How does a nanobody grip a surface where greasy side chains, acidic groups and backbone polar atoms lie side by side? Covering the first can be rewarding, but burying the others without partners has a cost. The target here is the ribosomal processing cysteine protease Prp from Eubacteriaceae. All structures and binding outcomes below come from computation, not measurement.

Target sequence: MITCNFQREDGMIKSLVVNGHSGYDDIGKDIVCAAVSTLTISAINGLLEYVKLEFYYKVNEDGFLEFRIPEIYDDKQFTKAKAILETLYLGLKSIEKEYESYVKVVG

Starting nanobody: QVQLQESGGGLVQAGGSLRLSCKASGIIFSGLDLTWYRQAPGKERELVALITPNGFTRTVDSVKGRFTISRDNVQNTVYLEMNNLKPEDTAVYYCNAINLMRMRSYWGQGTQVTVSS

Modelled complex:
Amino acid sequence: MITCNFQREDGMIKSLVVNGHSGYDDIGKDIVCAAVSTLTISAINGLLEYVKLEFYYKVNEDGFLEFRIPEIYDDKQFTKAKAILETLYLGLKSIEKEYESYVKVVG
Amino acid sequence: QVQLQESGGGLVQAGGSLRLSCKASGIIFSGLDLTWYRQAPGKERELVALITPNGFTRTVDSVKGRFTISRDNVQNTVYLEMNNLKPEDTAVYYCNAINLMRMRSYWGQGTQVTVSS
Repeated sequence: MITCNFQREDGMIKSLVVNGHSGYDDIGKDIVCAAVSTLTISAINGLLEYVKLEFYYKVNEDGFLEFRIPEIYDDKQFTKAKAILETLYLGLKSIEKEYESYVKVVG
Repeated sequence: QVQLQESGGGLVQAGGSLRLSCKASGIIFSGLDLTWYRQAPGKERELVALITPNGFTRTVDSVKGRFTISRDNVQNTVYLEMNNLKPEDTAVYYCNAINLMRMRSYWGQGTQVTVSS
């Protein structure tokens, strides 16, 4: 099962931990893995390249990845980051709804 | 089978330079984020640098201005140019890529970098 654990502070998404290492690759899981990883990496790269936030993601040996964004003081950066992060959340929730046995979104 | 092979490590004096390479087989790098990590004895593996498919790069503050990540998608290779090396840069360096279809990280076996004072 893939677990997407969001943490929020004052309604703003601040971090995500994605754990999904199973040791088991079914045709169904490959499709779900592709969807989750593509959405997550695209969101991260949008935050890095487009919003220009100063942060990094880490790849876990036992999971997939995690990141935490910094405090954002610029209103335009905040609005852009919020849009990207909330879009990621909504996309992962849609995948969870379709693949309840394979994906769980928390937070 | 996916294989990542690092090379270019070795023993170097403080202030010296090394260029690490990581060549892949069984996976195509061109659409993927690529990263370098390092692990010093008794410490956790830490990110050093990343490069996106579009060529955007980010390096950690401790090596900023000294290390440069780059990629050659034709050669299916990622590089880490290390300049002005310091004893604290001593570690095993690993390249990493993510297989999007399997949501898994692939690691090389690592290459030792030793910086003497």

Residues are numbered sequentially along each chain, not by an antibody scheme. Mutations are always in the binder, and the starting nanobody is the first best design so far.

## Step 1: CDR1 and CDR3

Problem: Is I28D+N99D+M103R an upgrade?

Solution: No, a predicted downgrade, so it is dropped. Binder positions 28 and 99 make no steady contact before or after. In CDR3, Met103 lies against the target's Ile2, Val18, Cys33, Val36, Ser37 and Phe64, a mostly hydrophobic patch. Arg103 instead touches target Val18, Gly63 and Leu65 and hydrogen-bonds to the Gly20 and Gly63 backbones. The binder shifts, losing hydrogen bonds to target Asn45 and Val59, which may outweigh the gains.

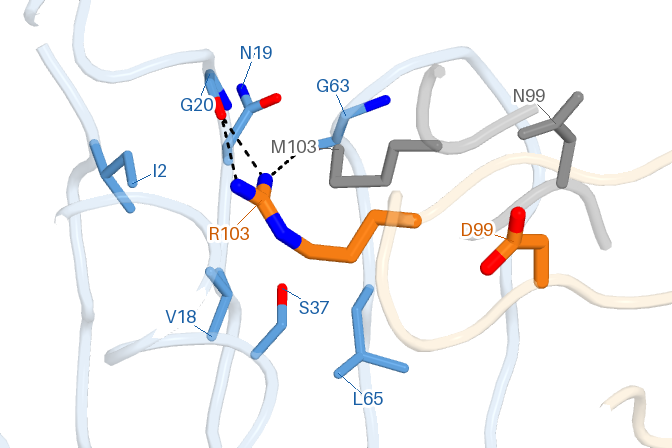
M103R and N99D near target Val18, Gly20 and Gly63, with the old binder overlaid on the new pose, old side chains gray, new ones orange and target residues blue. These views use one predicted model apiece and draw its polar contacts as dashes; only those that persist from model to model count as bonds in the text.

## Step 2: Positions 30, 31 and 103

Problem: S30D+G31T+M103R: keep or toss, binding-wise?

Solution: Toss; predicted binding worsens. Neither CDR1 position has a steady contact in either version. Arg103 again trades methionine's hydrophobic contacts for bonds to the target's Gly20 and Gly63, and the same links to Asn45 and Val59 disappear. The repetition casts suspicion on M103R without isolating it.

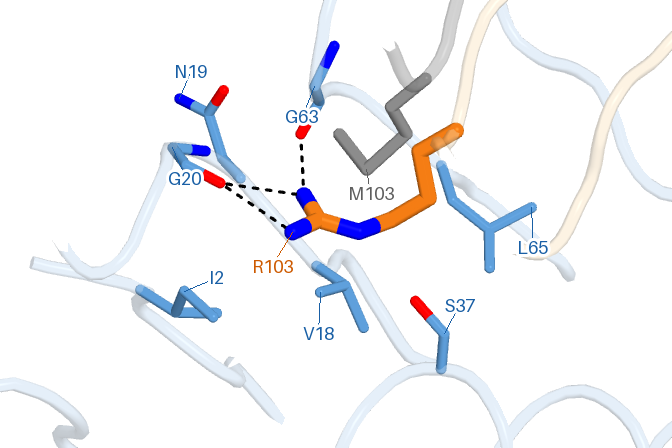
M103R near target Val18, Gly20 and Gly63, with the old binder overlaid on the new pose.

## Step 3: Position 33

Problem: Does D33N hurt or help binding?

Solution: It helps, by prediction, and is carried forward. Like the aspartate before it, Asn33 in CDR1 hydrogen-bonds to the target's Asn45 and Tyr57 and rests against the tyrosine. The contacts do not explain the gain, though a neutral amide may be cheaper to bury near an acidic surface.

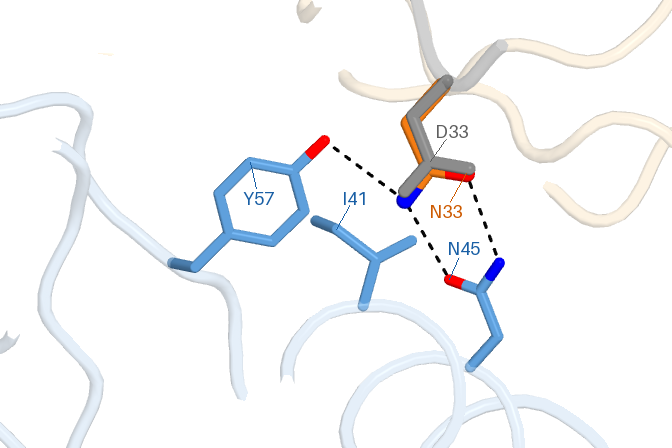
D33N beside target Ile41, Asn45 and Tyr57.

## Step 4: Position 103

Problem: How does M103R alone compare with the best design so far in affinity?

Solution: It is predicted to fall short and is dropped. Arg103 bonds to the target's Gly20 and Gly63 backbones but gives up methionine's contacts with Val18, Val36, Ser37 and Phe64. Binder Ile98 also leaves target Phe64. In this setting, the new polar bonds apparently fail to repay the lost packing.

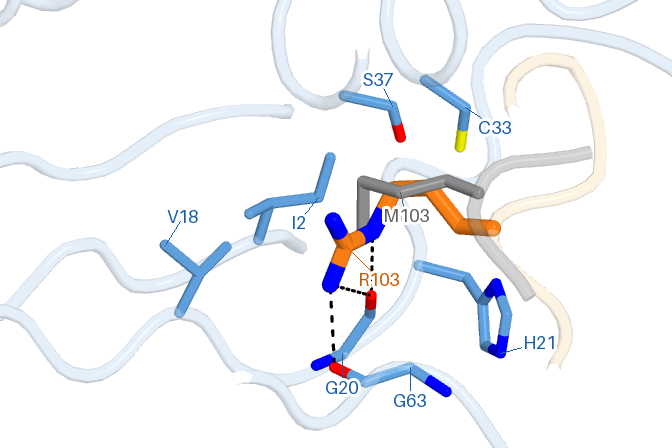
M103R among target Ile2, Gly20, Cys33 and Gly63.

## Step 5: CDR2 and CDR3

Problem: What is the predicted binding consequence of T52N+R58N+M103R?

Solution: Improvement. All three are carried forward. In CDR2, Asn52 keeps threonine's hydrogen bond to target Glu49 but packs against Leu48 instead of Asn45 and Glu49. Asn58 keeps arginine's bond to the target's Leu53 backbone and adds one to the Phe55 backbone. Arg103 replaces methionine's packing with the arrangement of step 2.

The binder shifts, losing its bond to target Asn45, while its framework Lys64 gains a salt bridge with target Glu54. Since M103R alone is unfavorable, the CDR2 pair probably either offsets its cost or supports a pose that suits it.

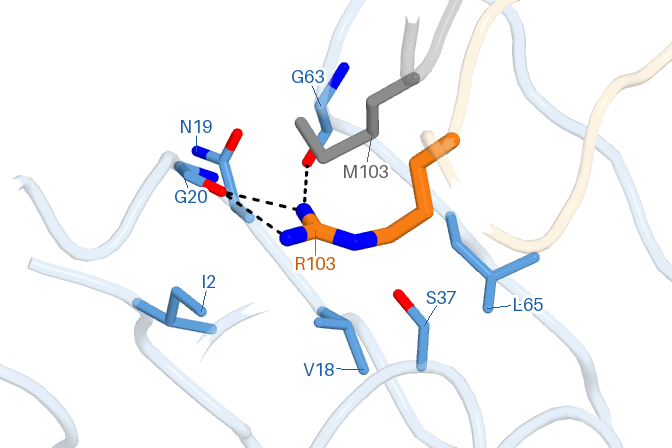
M103R near target Gly20, Gly63 and Leu65, with the old binder overlaid on the new pose.

## Step 6: Positions 101, 103 and 104

Problem: Is M101V+R103F+R104P an upgrade?

Solution: No, a large predicted downgrade, and it is discarded. No reliable pose emerges, so only the old contacts can guide us. Binder Met101 rests on target Ile41, Arg103 bonds to the glycine backbones, and Arg104 pairs with target Asp62. Phenylalanine and proline cannot supply those polar side-chain interactions, and proline may also distort CDR3.

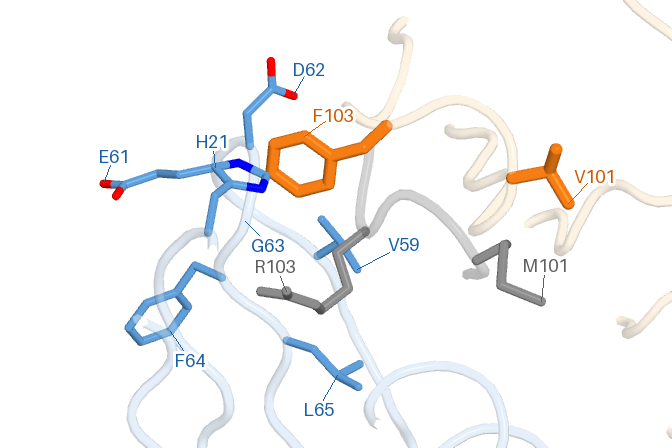
R103F and M101V near target His21, Gly63 and Phe64, with the variant overlaid on the earlier pose.

## Step 7: Positions 33, 58 and 105

Problem: N33D+N58R+S105A: keep or toss?

Solution: Toss; computed binding worsens. Binder position 33 keeps its contacts with target Tyr57. Arg58 bonds to the target's Leu48 and Leu53 backbones but loses asparagine's bond to Phe55. Ala105 still touches target Val59 but lacks serine's hydrogen bond to its backbone. Either loss could contribute.

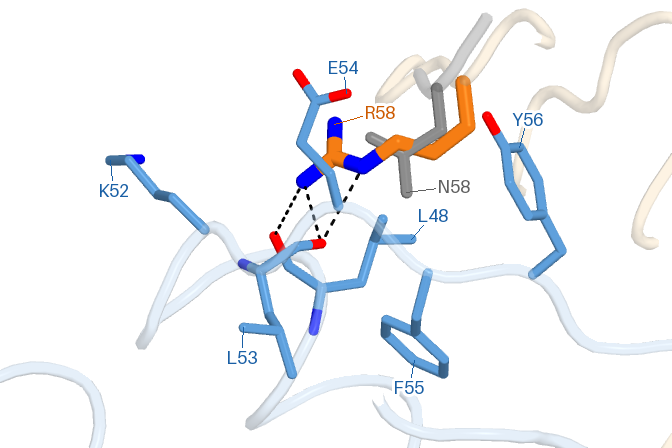
N58R beside target Leu48, Leu53, Glu54 and Phe55.

## Step 8: Positions 56, 98 and 103

Problem: Does F56T+I98L+R103K hurt or help?

Solution: It hurts predicted binding greatly and is dropped. The variant cannot be placed with confidence. Binder Phe56 covers target Leu48 and Glu49, and Ile98 meets target Val59; threonine offers less surface and leucine a different shape. Lysine keeps the charge of Arg103 but lacks its broad hydrogen-bonding guanidinium group. Any of these could be responsible.

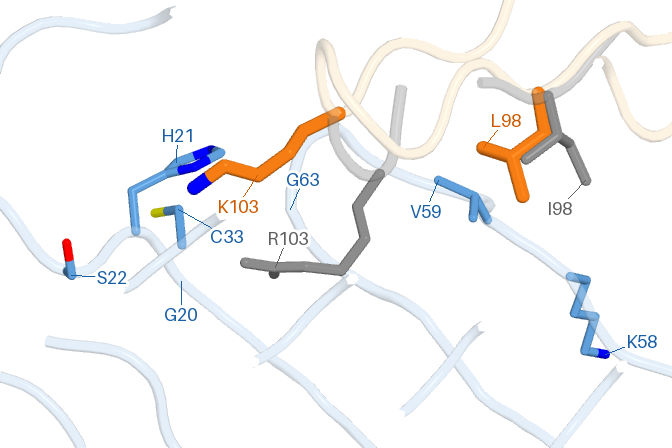
R103K and I98L near target Gly20, Val59 and Gly63, with the variant overlaid on the earlier pose.

## Step 9: Positions 33, 100 and 103

Problem: How does N33L+L100I+R103P compare with the best design so far?

Solution: Its predicted affinity falls far short, and it is set aside. The complex is too uncertain to show new contacts. Leucine cannot reproduce the side-chain bond from binder Asn33 to target Tyr57, nor proline those of Arg103. Isoleucine's branching might also spoil the fit of Leu100 against target Ile41 and Tyr57.

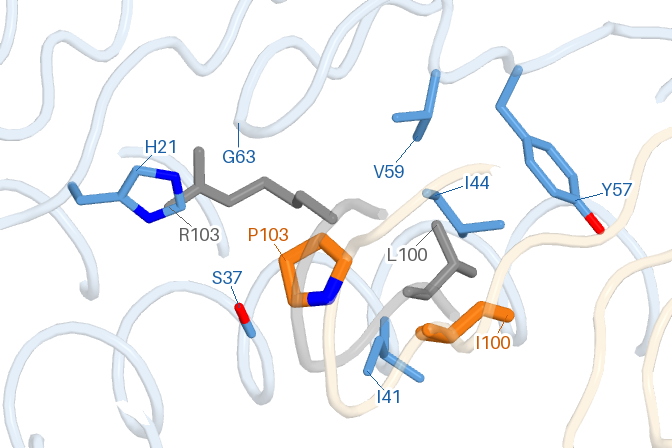
R103P and L100I near target Ile41, Tyr57 and Gly63, with the variant overlaid on the earlier pose.

## Step 10: Position 58

Problem: What does N58L do to predicted binding?

Solution: Decline. The drop is large, so Asn58 stays. Leucine is similar in size and still touches target Glu54, but loses the bonds to the Leu53 and Phe55 backbones. Binder positions 50, 58 and 59 all lose contacts with target Tyr56. This stretch of exposed backbone seems to need a polar partner.

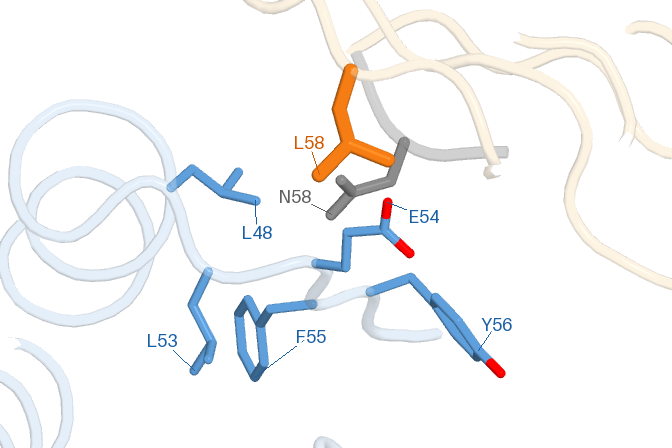
N58L beside target Leu53, Glu54, Phe55 and Tyr56.

## Step 11: Position 102

Problem: Is R102D an upgrade?

Solution: No, a steep predicted downgrade, so Arg102 stays. Both residues only graze the target's His21, Ile27 and Gly28, so direct contacts explain little. Charge may matter: target Asp25, which pairs with Arg102 in the starting design, could repel an aspartate. Elsewhere, binder Asn58 loses target Leu53 and Met101 loses Ile41.

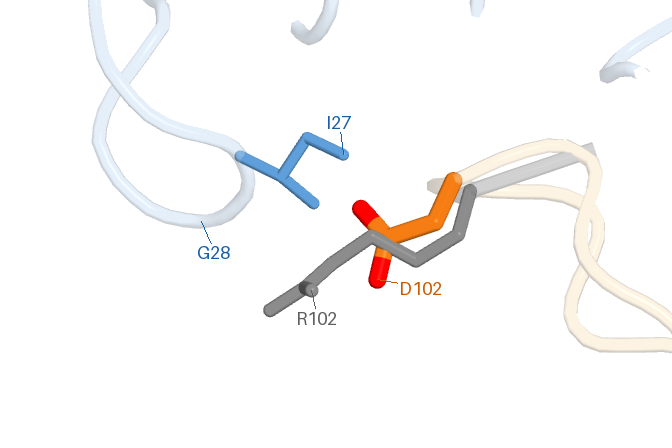
R102D near target Ile27 and Gly28.

## Step 12: Positions 52, 53 and 58

Problem: N52T+P53T+N58R: keep or toss?

Solution: Toss; modelled binding worsens sharply. Binder Thr52 still bonds to target Glu49 but leaves Leu48. Thr53 merely brushes target Asn45, where proline has no steady contact. Arg58 forms a salt bridge with target Glu54 but loses asparagine's backbone bonds. This suggests that the step 5 asparagines matter, although removing proline may also loosen CDR2.

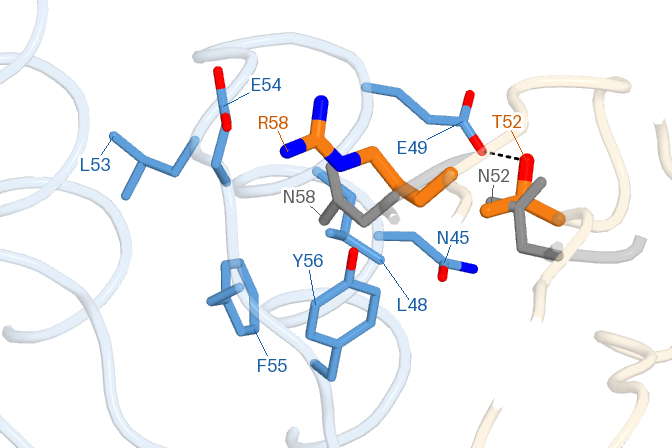
N58R and N52T near target Leu48, Glu49, Glu54 and Phe55.

## Step 13: CDR3 position 103

Problem: Does R103I hurt or help?

Solution: It hurts badly in the prediction, leaving no trustworthy pose, and Arg103 stays. Isoleucine cannot make arginine's side-chain bonds to the target's Gly20 and Gly63. Methionine is hydrophobic too and serves well in the earlier pose, so length and flexibility may count alongside polarity.

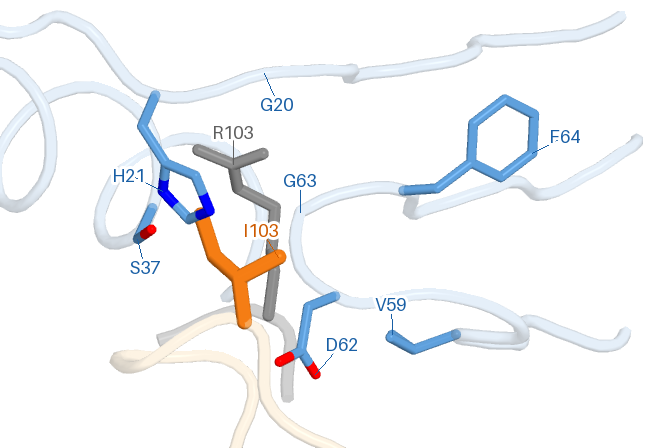
R103I near target Gly20, His21 and Gly63, with the variant overlaid on the earlier pose.

## Step 14: Position 56

Problem: How does F56N compare with the best design so far?

Solution: It is expected to bind far less well and is dropped. Asn56 touches target Leu48 and Glu49 just as phenylalanine does, while binder Asn58 loses its bond to target Leu53. A small amide probably covers the leucine less effectively than a broad nonpolar ring.

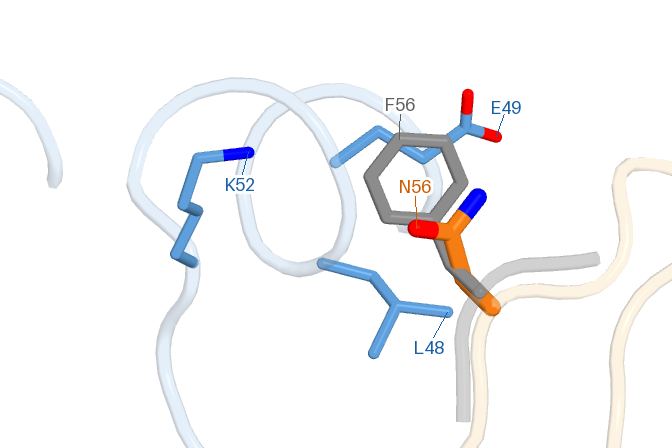
F56N beside target Leu48, Glu49 and Lys52.

## Step 15: Positions 33, 52 and 105

Problem: What is the computed consequence of N33R+N52P+S105Y?

Solution: Decline. It is severe, with no dependable pose, and the variant is discarded. The original binder residues are small hydrogen bonders: Asn33 to target Tyr57, Asn52 to Glu49 and Ser105 to the Val59 backbone. Arginine and tyrosine may be too bulky, and proline cannot donate a hydrogen bond.

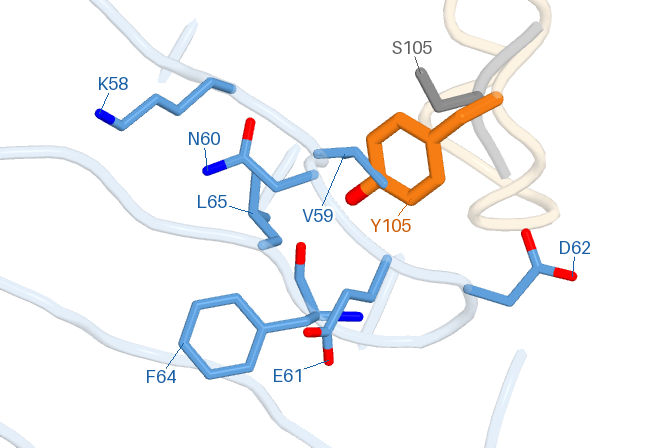
S105Y near target Val59, Asn60 and Glu61, with the variant overlaid on the earlier pose.

## Step 16: Positions 50, 56 and 104

Problem: Is L50F+F56H+R104K an upgrade?

Solution: No, a major predicted downgrade, and it is dropped. Binder Phe50 keeps leucine's contact with target Tyr57 but exchanges Tyr56 for Leu48. His56 meets the same partners as phenylalanine with a more polar ring. Lys104 loses arginine's salt bridge to target Asp62. The damage may be spread across both loops.

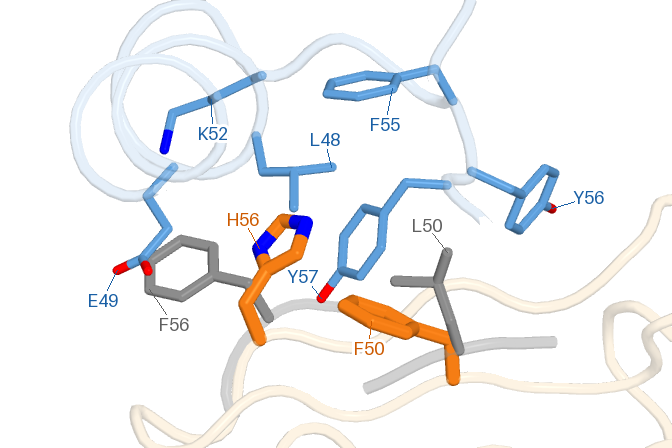
L50F and F56H near target Leu48, Glu49, Tyr56 and Tyr57.

## Step 17: Positions 32, 33 and 99

Problem: L32V+N33D+N99D: keep or toss?

Solution: Keep; predicted binding improves, and all three go forward. Binder positions 32 and 99 have no steady contact before or after, and Asp33 meets target Tyr57 as asparagine does. Elsewhere, binder Leu100 gains target Ile44, and the Val60 backbone bonds to target Tyr56 while Leu50 leaves it. The benefit may come indirectly from loop adjustments, and no single mutation can be credited.

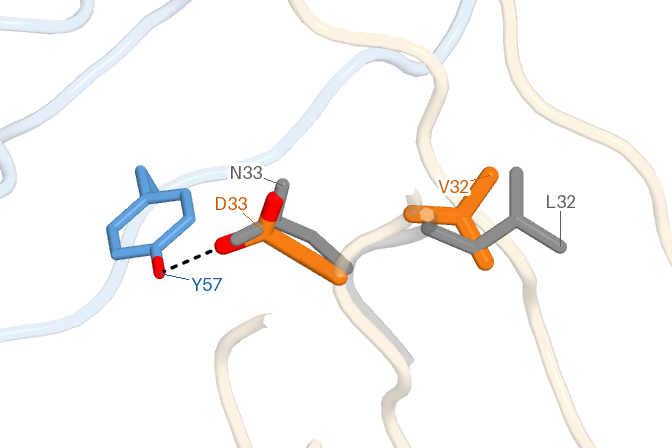
N33D and L32V near target Tyr57.

## Step 18: Positions 58, 59 and 100

Problem: Does N58S+T59V+L100A hurt or help?

Solution: It hurts predicted binding heavily and is dropped, with no credible pose. Serine may be too short to replace binder Asn58 at the target's Phe55 backbone. Thr59 bonds to target Tyr56 through its backbone, which valine could in principle retain. Alanine removes most of the side chain that Leu100 sets against target Ile41, Ile44, Tyr57 and Leu65, probably leaving a gap.

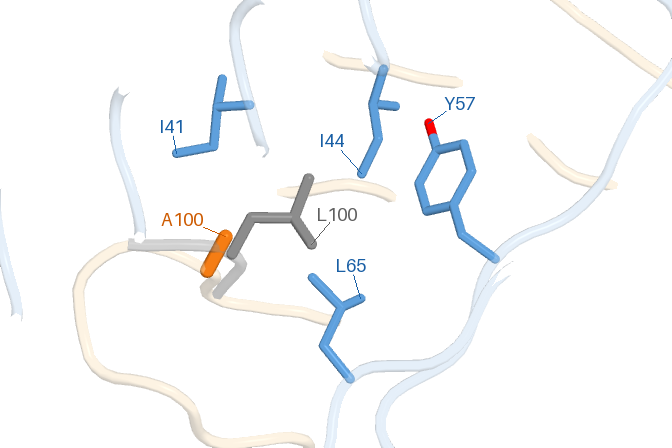
L100A near target Ile41, Ile44, Tyr57 and Leu65, with the variant overlaid on the earlier pose.

## What the target wants

The best design overall comes from step 17 and differs from the start by L32V+T52N+R58N+N99D+M103R. Its predicted binding is far better, and its interface is modelled with confidence.

Final nanobody: QVQLQESGGGLVQAGGSLRLSCKASGIIFSGVDLTWYRQAPGKERELVALINPNGFTNTVDSVKGRFTISRDNVQNTVYLEMNNLKPEDTAVYYCNAIDLMRRRSYWGQGTQVTVSS

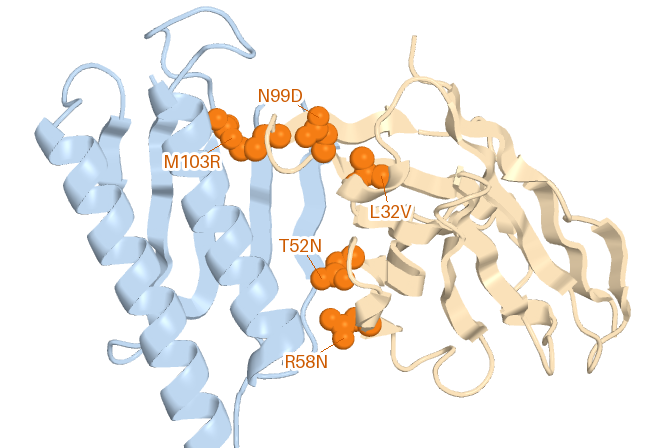
The final complex, with the target pale blue, the binder pale orange and side chains that differ from the start as orange spheres.

The predictions favor nonpolar bulk over the target's hydrophobic patches: binder Phe56 on Leu48, and binder Leu100 among Ile41, Ile44, Tyr57 and Leu65. Around these, they favor compact polar side chains: binder Asn52 at target Glu49, Asn58 at the Phe55 backbone, Ser105 at the Val59 backbone, and aspartate or asparagine at position 33 against Tyr57. Only positions 56, 58, 33, 102 and 103 are tested singly, so the other preferences are less certain.

Binder position 103 appears to need a long, flexible side chain, with arginine reaching target Gly20 and Gly63 and succeeding only alongside the CDR2 asparagines. Positive charge suits the acidic surroundings, with binder Arg104 at target Asp62, Lys64 at target Glu54 and Arg102 retained. The predictions argue against an acid at binder position 102, a short branched residue at 103, a small polar one at 56 and a greasy one at 58.